# Fitting an antibody to a HicA family toxin

The antibody in this study covers a surface built from a short loop between two strands, the strands themselves, and a neighbouring patch of helix and loop. That surface belongs to a HicA family addiction module toxin from Pirellulaceae. All structures and binding effects described here come from computation, and none has been measured.

Target sequence: MGNQPQLPAREVIRKLKTFGFEKDRQKGSHVVMRNDSTGRSVTIPDHGNKPIRKGTLNSILRQSGVDPDAFWNA

Starting antibody Fv, heavy and light variable domains: VH: QVQLVESGGNVVQPGRSLRLSCTASGFTFSSYDIHWVRQAPDKGLEWVAIISNQGYMKFYADSVKGRFTISRDNSKDTLYLQMNSLRAEDTAVYYCAKMIGGKSPPRDKDVWGQGTTVTVSS VL: DIQMTQSPSTLSASVGDRVTITCRASQSVKDSLAWYQQKPGKAPKLLIYKASTLHSGVPSRFSGSGSGTEFTLTISGLQPDDFATYYCQQKYDSFTFGQGTKVEIK

Predicted starting complex, target first:
Amino acid sequence: MGNQPQLPAREVIRKLKTFGFEKDRQKGSHVVMRNDSTGRSVTIPDHGNKPIRKGTLNSILRQSGVDPDAFWNA
Amino acid sequence: QVQLVESGGNVVQPGRSLRLSCTASGFTFSSYDIHWVRQAPDKGLEWVAIISNQGYMKFYADSVKGRFTISRDNSKDTLYLQMNSLRAEDTAVYYCAKMIGGKSPPRDKDVWGQGTTVTVSS
Amino acid sequence: DIQMTQSPSTLSASVGDRVTITCRASQSVKDSLAWYQQKPGKAPKLLIYKASTLHSGVPSRFSGSGSGTEFTLTISGLQPDDFATYYCQQKYDSFTFGQGTKVEIK
């Protein structure tokens, strides 16, 4: 997994949409996205242009089940 | 003639590996998420894993996580289950299944294979 | 994973009876609930999805109800073909099955 760039929430959301995730609801600054076909939901902290921390992004990717290489290339 | 057919079931010793295959026909395999479901002798159904239509998303039941790997080759209309570090509790009939949901196209149907039997014993 | 608990585990009934099987989820699965029928040596057959939608070709004596955490399958006017094991399955997260309910002839 080399040194990956950090992404703002809008870019993470955009990438997840290409894998069938859609915005389900929002809890304050947290956006919940769900893929109804695979039965998975992920929560994304949206702080505008501030990048999502590496550990949080890794957790989002793990919860989403999306192949990391496919995610980064999306 | 929509069909899923499992193969590769066998009798193996604990700690060994086995690979199951599931071949699809009569529908566009690459359009659908596919599941593995198992059933131990005289027991209920247990969901095992799902793989998304293009293979980019995979999920596993806690009981098999880290030991089993689901994969697919859409050019061969084939689904696979690689089972490593097999245990006696993995003994079951293994089904592959195309399951419909609320967003399924009209006239779409559940499709299950006949099952393939895996026995893990000394 | 979401746990699915069916009751009863076994049910004895006669042809013509109205039988009800319940399924409880450990947390809300909204309406993402399916019911399956299985006979010995055969793959499961889908009866109902989205809690209450009858699958194509399934007799209307089968009906499903509920949402959130509590669901029921009802067979009105039990027929000989209906003696089987029934499973609920949530499709909201991790696709978990209930433990099954065997419907036996009285």

Numbering is sequential along each chain. Antibody residues are marked heavy or light, and the rest belong to the target.

At the start, heavy CDR-H2 lies across Phe19, Thr38 and the stretch from Ser64 to Ala70. Heavy Asp33 and heavy Lys103 meet the loop at Ser37 and Asp36, while light CDR-L3 reaches Arg34, Thr38 and Arg40. Each mutant is made from the best design so far and compared with it.

## 1. Light Lys91

When introduced into this binder, aspartate in place of light Lys91 is predicted to impair binding. The lysine, in CDR-L3, only grazes Arg34 and Gly39. An acid near an arginine might look attractive, but the mutant has no reliable modelled pose, so the cause of the loss is unclear. Lysine stays.

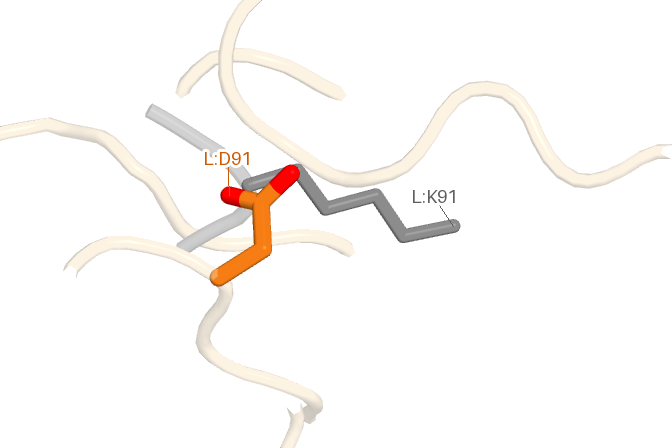
Aspartate in place of light Lys91, with old side chains gray, new ones orange and target residues blue in all close-ups, though none lies near enough to be drawn here. These views use one predicted model apiece and draw its polar contacts as dashes; a bond that most other predictions lack is treated as absent in the text.

## 2. Heavy Phe59 and light Tyr92

With the starting design as the baseline, methionine in place of heavy Phe59 and threonine in place of light Tyr92 together lower predicted affinity. The phenylalanine rests on Thr38, Arg40, Ser64 and Gly65, and the tyrosine lies against Arg34 and hydrogen-bonds to it through the backbone. Losing the rings may cost packing, but the pose is uncertain and neither mutation can be singled out. Both are dropped.

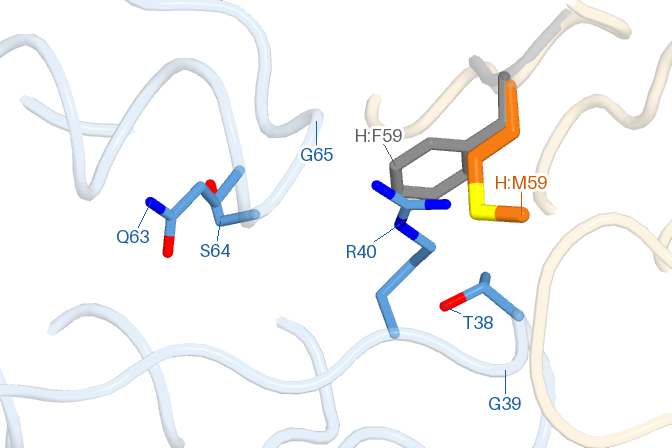
Methionine in place of heavy Phe59, laid onto the earlier design's pose, near Thr38, Arg40, Ser64 and Gly65.

## 3. Heavy Tyr56

With histidine in place of heavy Tyr56, the binder is expected to bind more tightly. Both residues pack against Phe19 and Ala70 and make a backbone-to-backbone hydrogen bond with Asp67. The smaller ring may fit this helix-and-loop patch more comfortably, although the unchanged contacts do not explain the gain. This mutant becomes the best design so far.

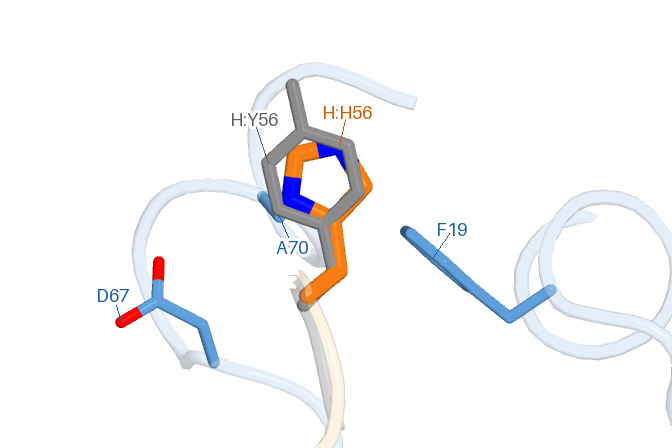
Histidine in place of heavy Tyr56, with Phe19, Asp67 and Ala70.

## 4. Light Lys91

Once tryptophan is in place of light Lys91, predicted affinity is much lower. The lysine's slight contact with Arg34 and Gly39 gives way to a complex that cannot be modelled with confidence. Since small, acidic aspartate also loses ground, bulk alone is an incomplete explanation, and the lysine may help shape its own loop. It is retained.

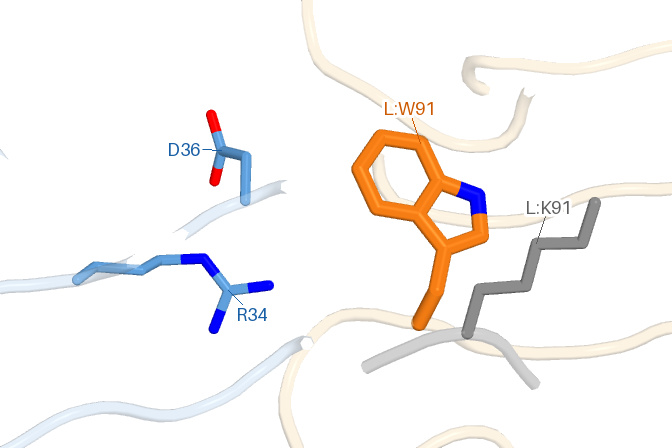
Tryptophan in place of light Lys91, with Arg34 and Asp36.

## 5. Light Tyr92

Here valine in place of light Tyr92 is examined. Predicted binding is diminished by it, and no dependable pose emerges. Valine, like the threonine tried earlier, branches close to the main chain, which could disturb the backbone hydrogen bond to Arg34. Tyrosine stays.

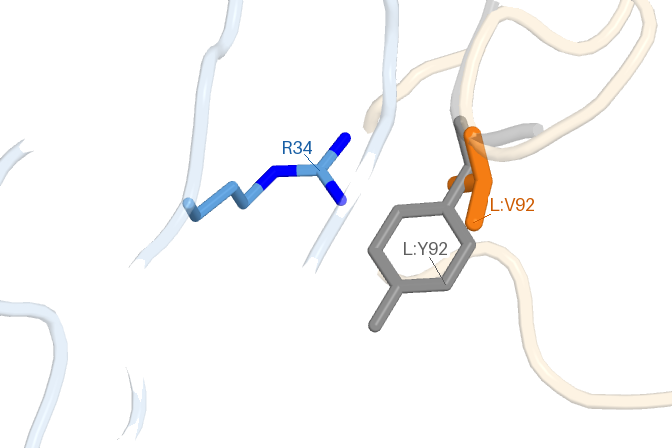
Valine in place of light Tyr92, beside Arg34.

## 6. Heavy Asp33 and heavy Ile50

In terms of predicted binding, asparagine in place of heavy Asp33 with proline in place of heavy Ile50 is a step backward. The aspartate, in CDR-H1, hydrogen-bonds to Ser37, and the isoleucine brushes Ser37 and Thr38. Asparagine removes a charge and proline constrains the backbone, so either could unsettle the fit to the loop. The mutant's placement is uncertain, and the pair is discarded.

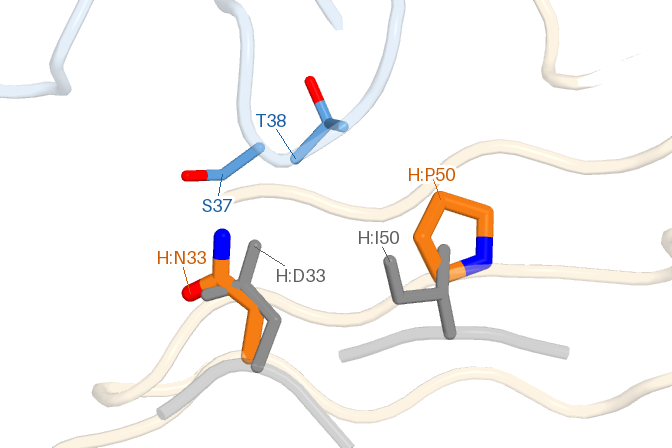
Asparagine in place of heavy Asp33 and proline in place of heavy Ile50, with Ser37 and Thr38.

## 7. Heavy Ile50

When introduced alone, valine in place of heavy Ile50 is predicted to impair binding severely. Valine is just one carbon smaller, yet the model no longer settles on a pose. The isoleucine's faint contact with Ser37 and Thr38 does not account for so large a loss, and it may instead support neighbouring antibody residues. It is kept.

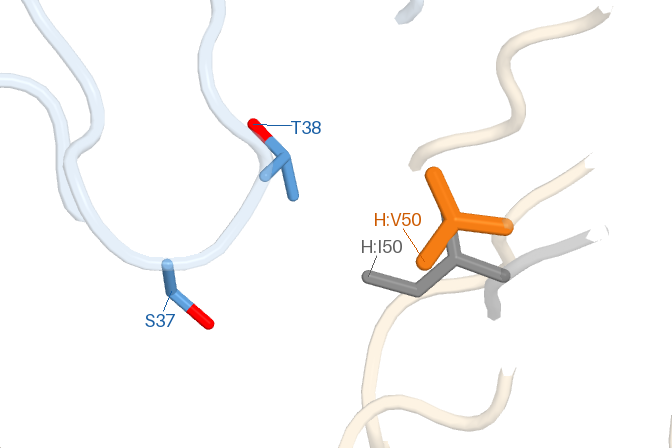
Valine in place of heavy Ile50, with Ser37 and Thr38.

## 8. Heavy His56 and heavy Lys58

Against the best design so far, leucine in place of heavy His56 and arginine in place of heavy Lys58 lower predicted affinity. The histidine sits on Phe19 and Ala70, whereas the lysine scarcely reaches Gly65. A flat ring may suit that patch better than leucine, but with a paired change and an unreliable pose this remains a guess. Neither mutation is carried forward.

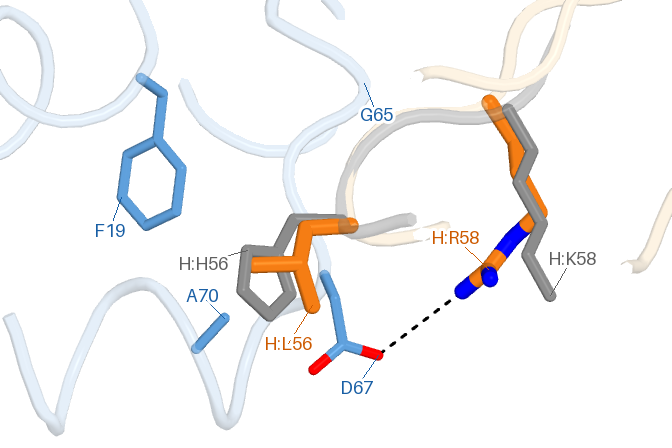
Leucine in place of heavy His56 and arginine in place of heavy Lys58, with Phe19, Gly65, Asp67 and Ala70.

## 9. Heavy His56 and heavy Met57

With tyrosine in place of heavy His56 and leucine in place of heavy Met57, the binder is expected to bind far less tightly. Restoring tyrosine undoes the earlier gain, but the starting design has that tyrosine and a defined pose, which this mutant lacks. Leucine therefore probably contributes, perhaps by fitting poorly where flexible methionine lies among Phe19, Thr38, Gly65 and Val66. Both mutations are set aside.

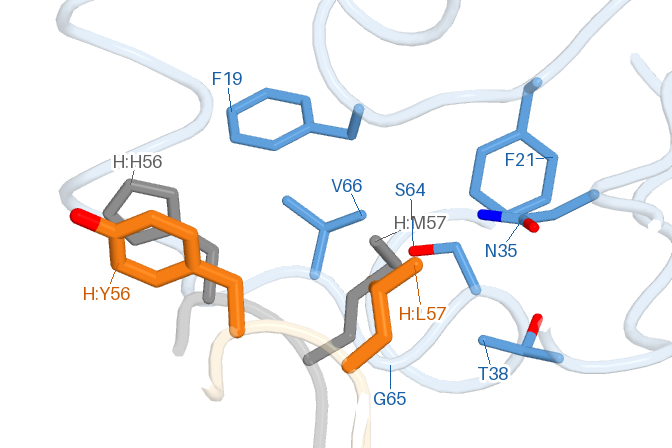
Tyrosine in place of heavy His56 and leucine in place of heavy Met57, near Phe19, Phe21, Thr38, Gly65 and Val66.

## 10. Heavy Phe59 and light Asp93

Once lysine is in place of heavy Phe59 and glycine in place of light Asp93, predicted affinity is much lower. Both original residues meet Arg40, the phenylalanine by packing and the aspartate through a salt bridge. The pair removes an acid and puts a positive charge where the ring was, which could repel the arginine. No trustworthy pose confirms this, and the mutant is dropped.

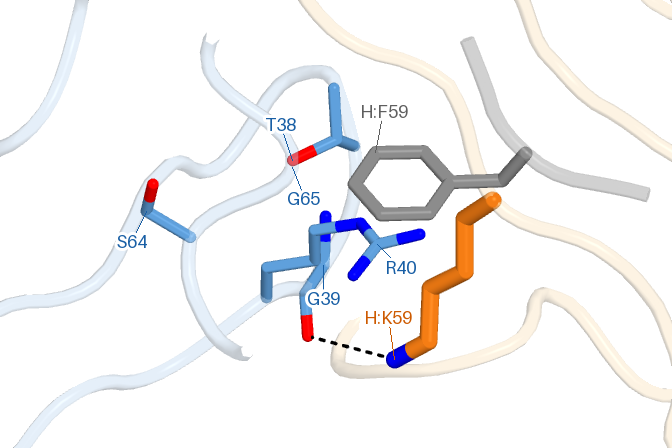
Lysine in place of heavy Phe59, with Thr38, Arg40, Ser64 and Gly65.

## 11. Light Ser32

Here tyrosine in place of light Ser32 is examined. Predicted binding is greatly enhanced by it. The serine, in CDR-L1, has no steady contact with the target, whereas the tyrosine reaches Arg34 and packs against it. An aromatic face suits arginine's long chain and flat, charged tip.

Elsewhere, heavy Ile50 now packs against Thr38 and light Lys91 gains a backbone hydrogen bond to Arg34, though heavy Lys103 loses a salt bridge with Glu22. The ring seems to help seat the wider interface, and this mutant becomes the best design so far.

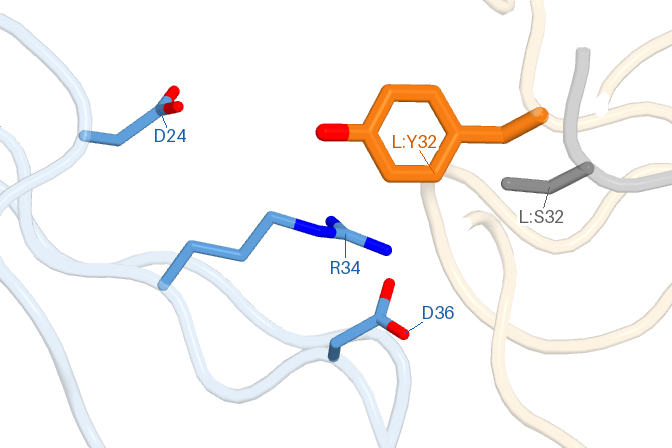
Tyrosine in place of light Ser32, with Asp24, Arg34 and Asp36.

## 12. Light Lys30 and light Tyr92

In terms of predicted binding, arginine in place of light Lys30 with asparagine in place of light Tyr92 is an improvement. The new arginine keeps the lysine's salt bridge with Asp24, although it lies near the like charge of Arg34 as well as that of Arg25. The asparagine preserves the backbone hydrogen bond to Arg34, so a ring is not required there in this design.

Light Ser94 gains a hydrogen bond to Arg40, and heavy Lys103 gains packing against Asp36. These shifts may underlie the benefit, which cannot be assigned to either mutation alone. Both are carried forward.

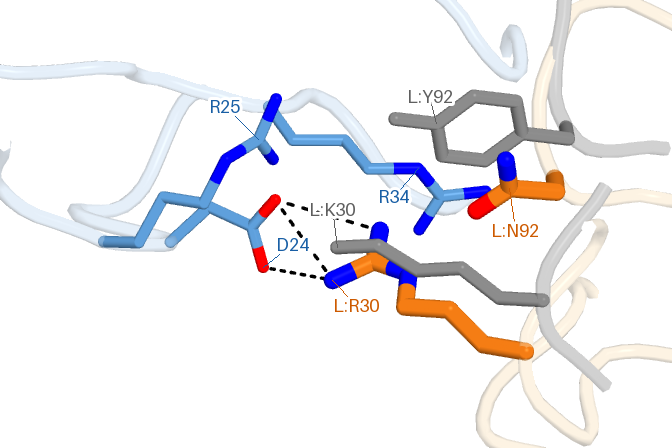
Arginine in place of light Lys30 and asparagine in place of light Tyr92, with Asp24, Arg25 and Arg34.

## 13. Heavy Met57

When introduced into this binder, isoleucine in place of heavy Met57 has essentially no predicted effect on binding. It keeps Gly65 and Val66 but falls short of Phe19 and Phe21, which the methionine now reaches. Heavy Phe59 loses its packing on Thr38, while light Phe95 gains some on Gly39, perhaps in compensation. A branched side chain is thus tolerated in this setting, but methionine stays.

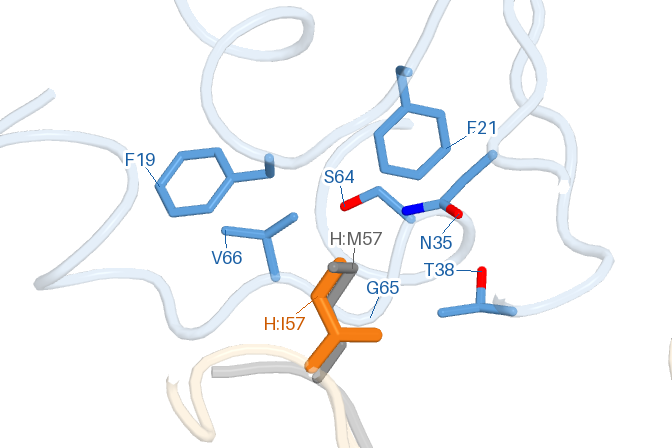
Isoleucine in place of heavy Met57, with Phe19, Phe21, Gly65 and Val66.

## 14. Heavy Asp33 and light Lys91

With the best design so far as the baseline, valine in place of heavy Asp33 and threonine in place of light Lys91 sharply lower predicted affinity. Valine still touches Ser37 but cannot make the aspartate's hydrogen bond. Threonine keeps the backbone bond to Arg34, while light Ser94 loses its bond to Arg40. The missing polar contacts are a plausible cause, although every earlier replacement of light Lys91 also fares poorly. Neither mutation is kept.

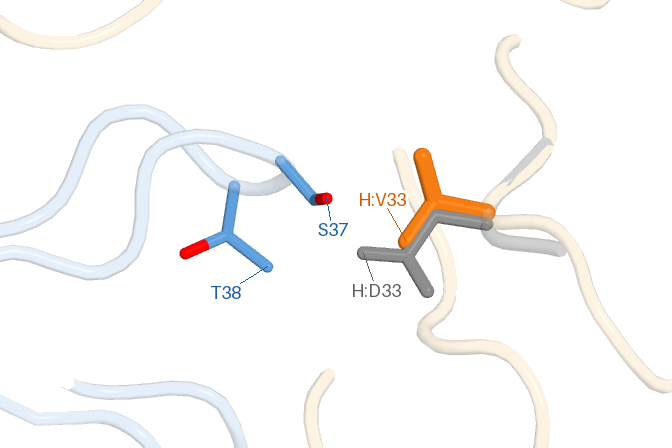
Valine in place of heavy Asp33, with Ser37 and Thr38.

## 15. Heavy Gly101 and heavy Gly102

With threonine in place of heavy Gly101 and serine in place of heavy Gly102, the binder is expected to bind about as tightly. In CDR-H3, the first glycine hardly touches Asp36 and the second makes a backbone hydrogen bond to it. That bond survives, both new residues add hydrogen bonds to Asp36, and the threonine packs against Asp36 and Ser37.

Salt bridges also form from heavy Lys103 to Glu22 and from light Asp93 to Arg40. However, light Ser94 loses its hydrogen bonds to Gly39 and Arg40, so gains and losses may cancel. The glycines remain.

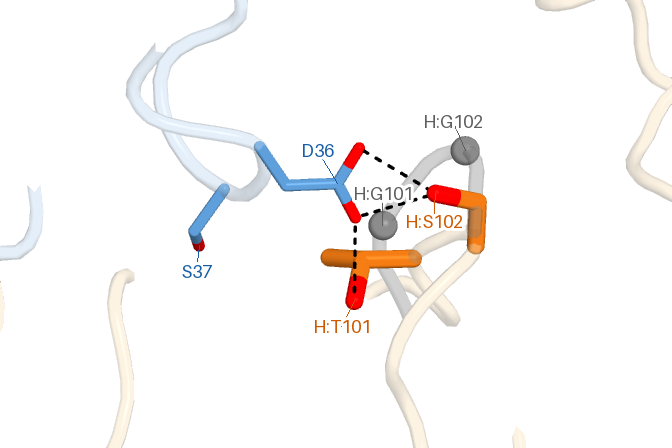
Threonine in place of heavy Gly101 and serine in place of heavy Gly102, with Asp36 and Ser37.

## 16. Light Asp93

Once serine is in place of light Asp93, predicted affinity is about the same. In the best design so far, the aspartate no longer pairs with Arg40 and merely skims Gly39, as does the serine. Its charge thus appears dispensable, and heavy Asp33's loss of packing on Ser37 has little evident cost. The mutation is not adopted.

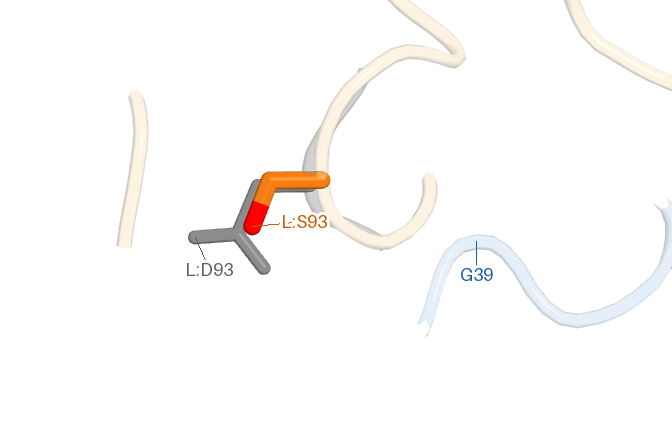
Serine in place of light Asp93, beside Gly39.

## 17. Heavy Gly102

Here serine in place of heavy Gly102 is examined alone. Predicted binding is largely unaffected by it. The backbone bond to Asp36 persists, and the salt bridges from heavy Lys103 to Glu22 and light Asp93 to Arg40 return. Meanwhile, light Asn92 loses its bond to Arg34, and light Ser94 its bonds to Gly39 and Arg40. This looks like another even exchange, and glycine stays.

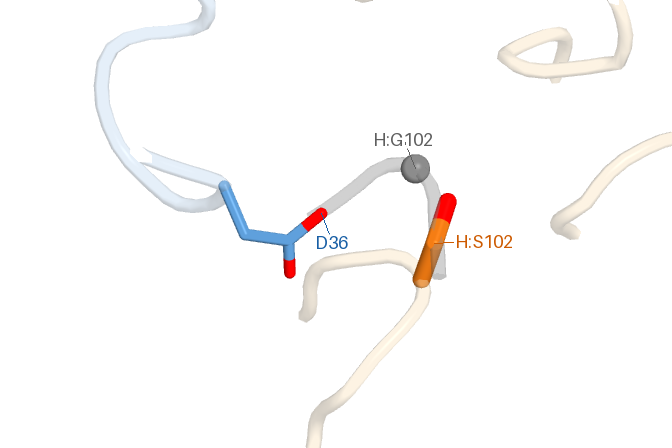
Serine in place of heavy Gly102, beside Asp36.

## The resulting design

The best design overall is mutant 12, which carries heavy His56, light Arg30, light Tyr32 and light Asn92. It is predicted to bind far better than the starting antibody, and its interface is modelled with confidence.

Final sequence: VH: QVQLVESGGNVVQPGRSLRLSCTASGFTFSSYDIHWVRQAPDKGLEWVAIISNQGHMKFYADSVKGRFTISRDNSKDTLYLQMNSLRAEDTAVYYCAKMIGGKSPPRDKDVWGQGTTVTVSS VL: DIQMTQSPSTLSASVGDRVTITCRASQSVRDYLAWYQQKPGKAPKLLIYKASTLHSGVPSRFSGSGSGTEFTLTISGLQPDDFATYYCQQKNDSFTFGQGTKVEIK

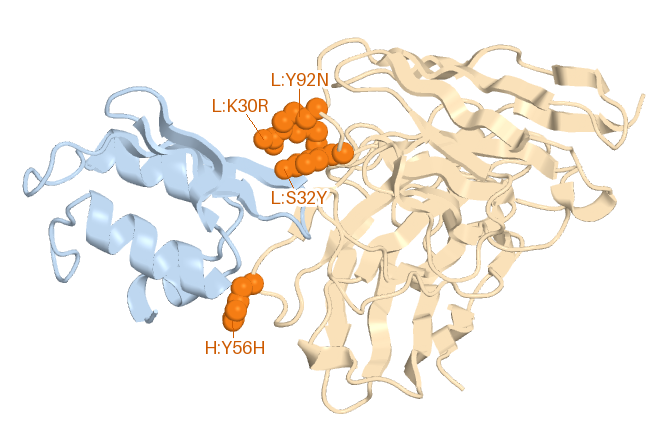
The whole final complex, with the target pale blue, the binder pale orange and the side chains that differ from the start as orange spheres.

## What this target wants from a binder

At Arg34, the predictions favor an aromatic side chain at light position 32, supported by backbone hydrogen bonds from light Lys91 and light Asn92. Nearby, light Arg30 offers a positive charge to Asp24.

On the loop from Asp36 to Thr38, they favor heavy Asp33 as a hydrogen-bonding partner for Ser37, with nonpolar heavy Ile50, heavy Phe59 and light Phe95 around Thr38. The backbone of heavy Gly102 and heavy Lys103 holds Asp36, and light Ser94 bonds to Gly39 and Arg40. The patch around Phe19 is best served by histidine at heavy position 56 and a hydrophobic methionine or isoleucine at 57.

The predictions argue against replacing light Lys91, shortening heavy Ile50 or putting valine at light position 92. Leucine at heavy position 57 and the loss of the heavy Phe59 ring also look unfavorable, though both appear only in paired mutations. Extra hydrogen bonds to Asp36 bring no predicted gain when contacts elsewhere give way.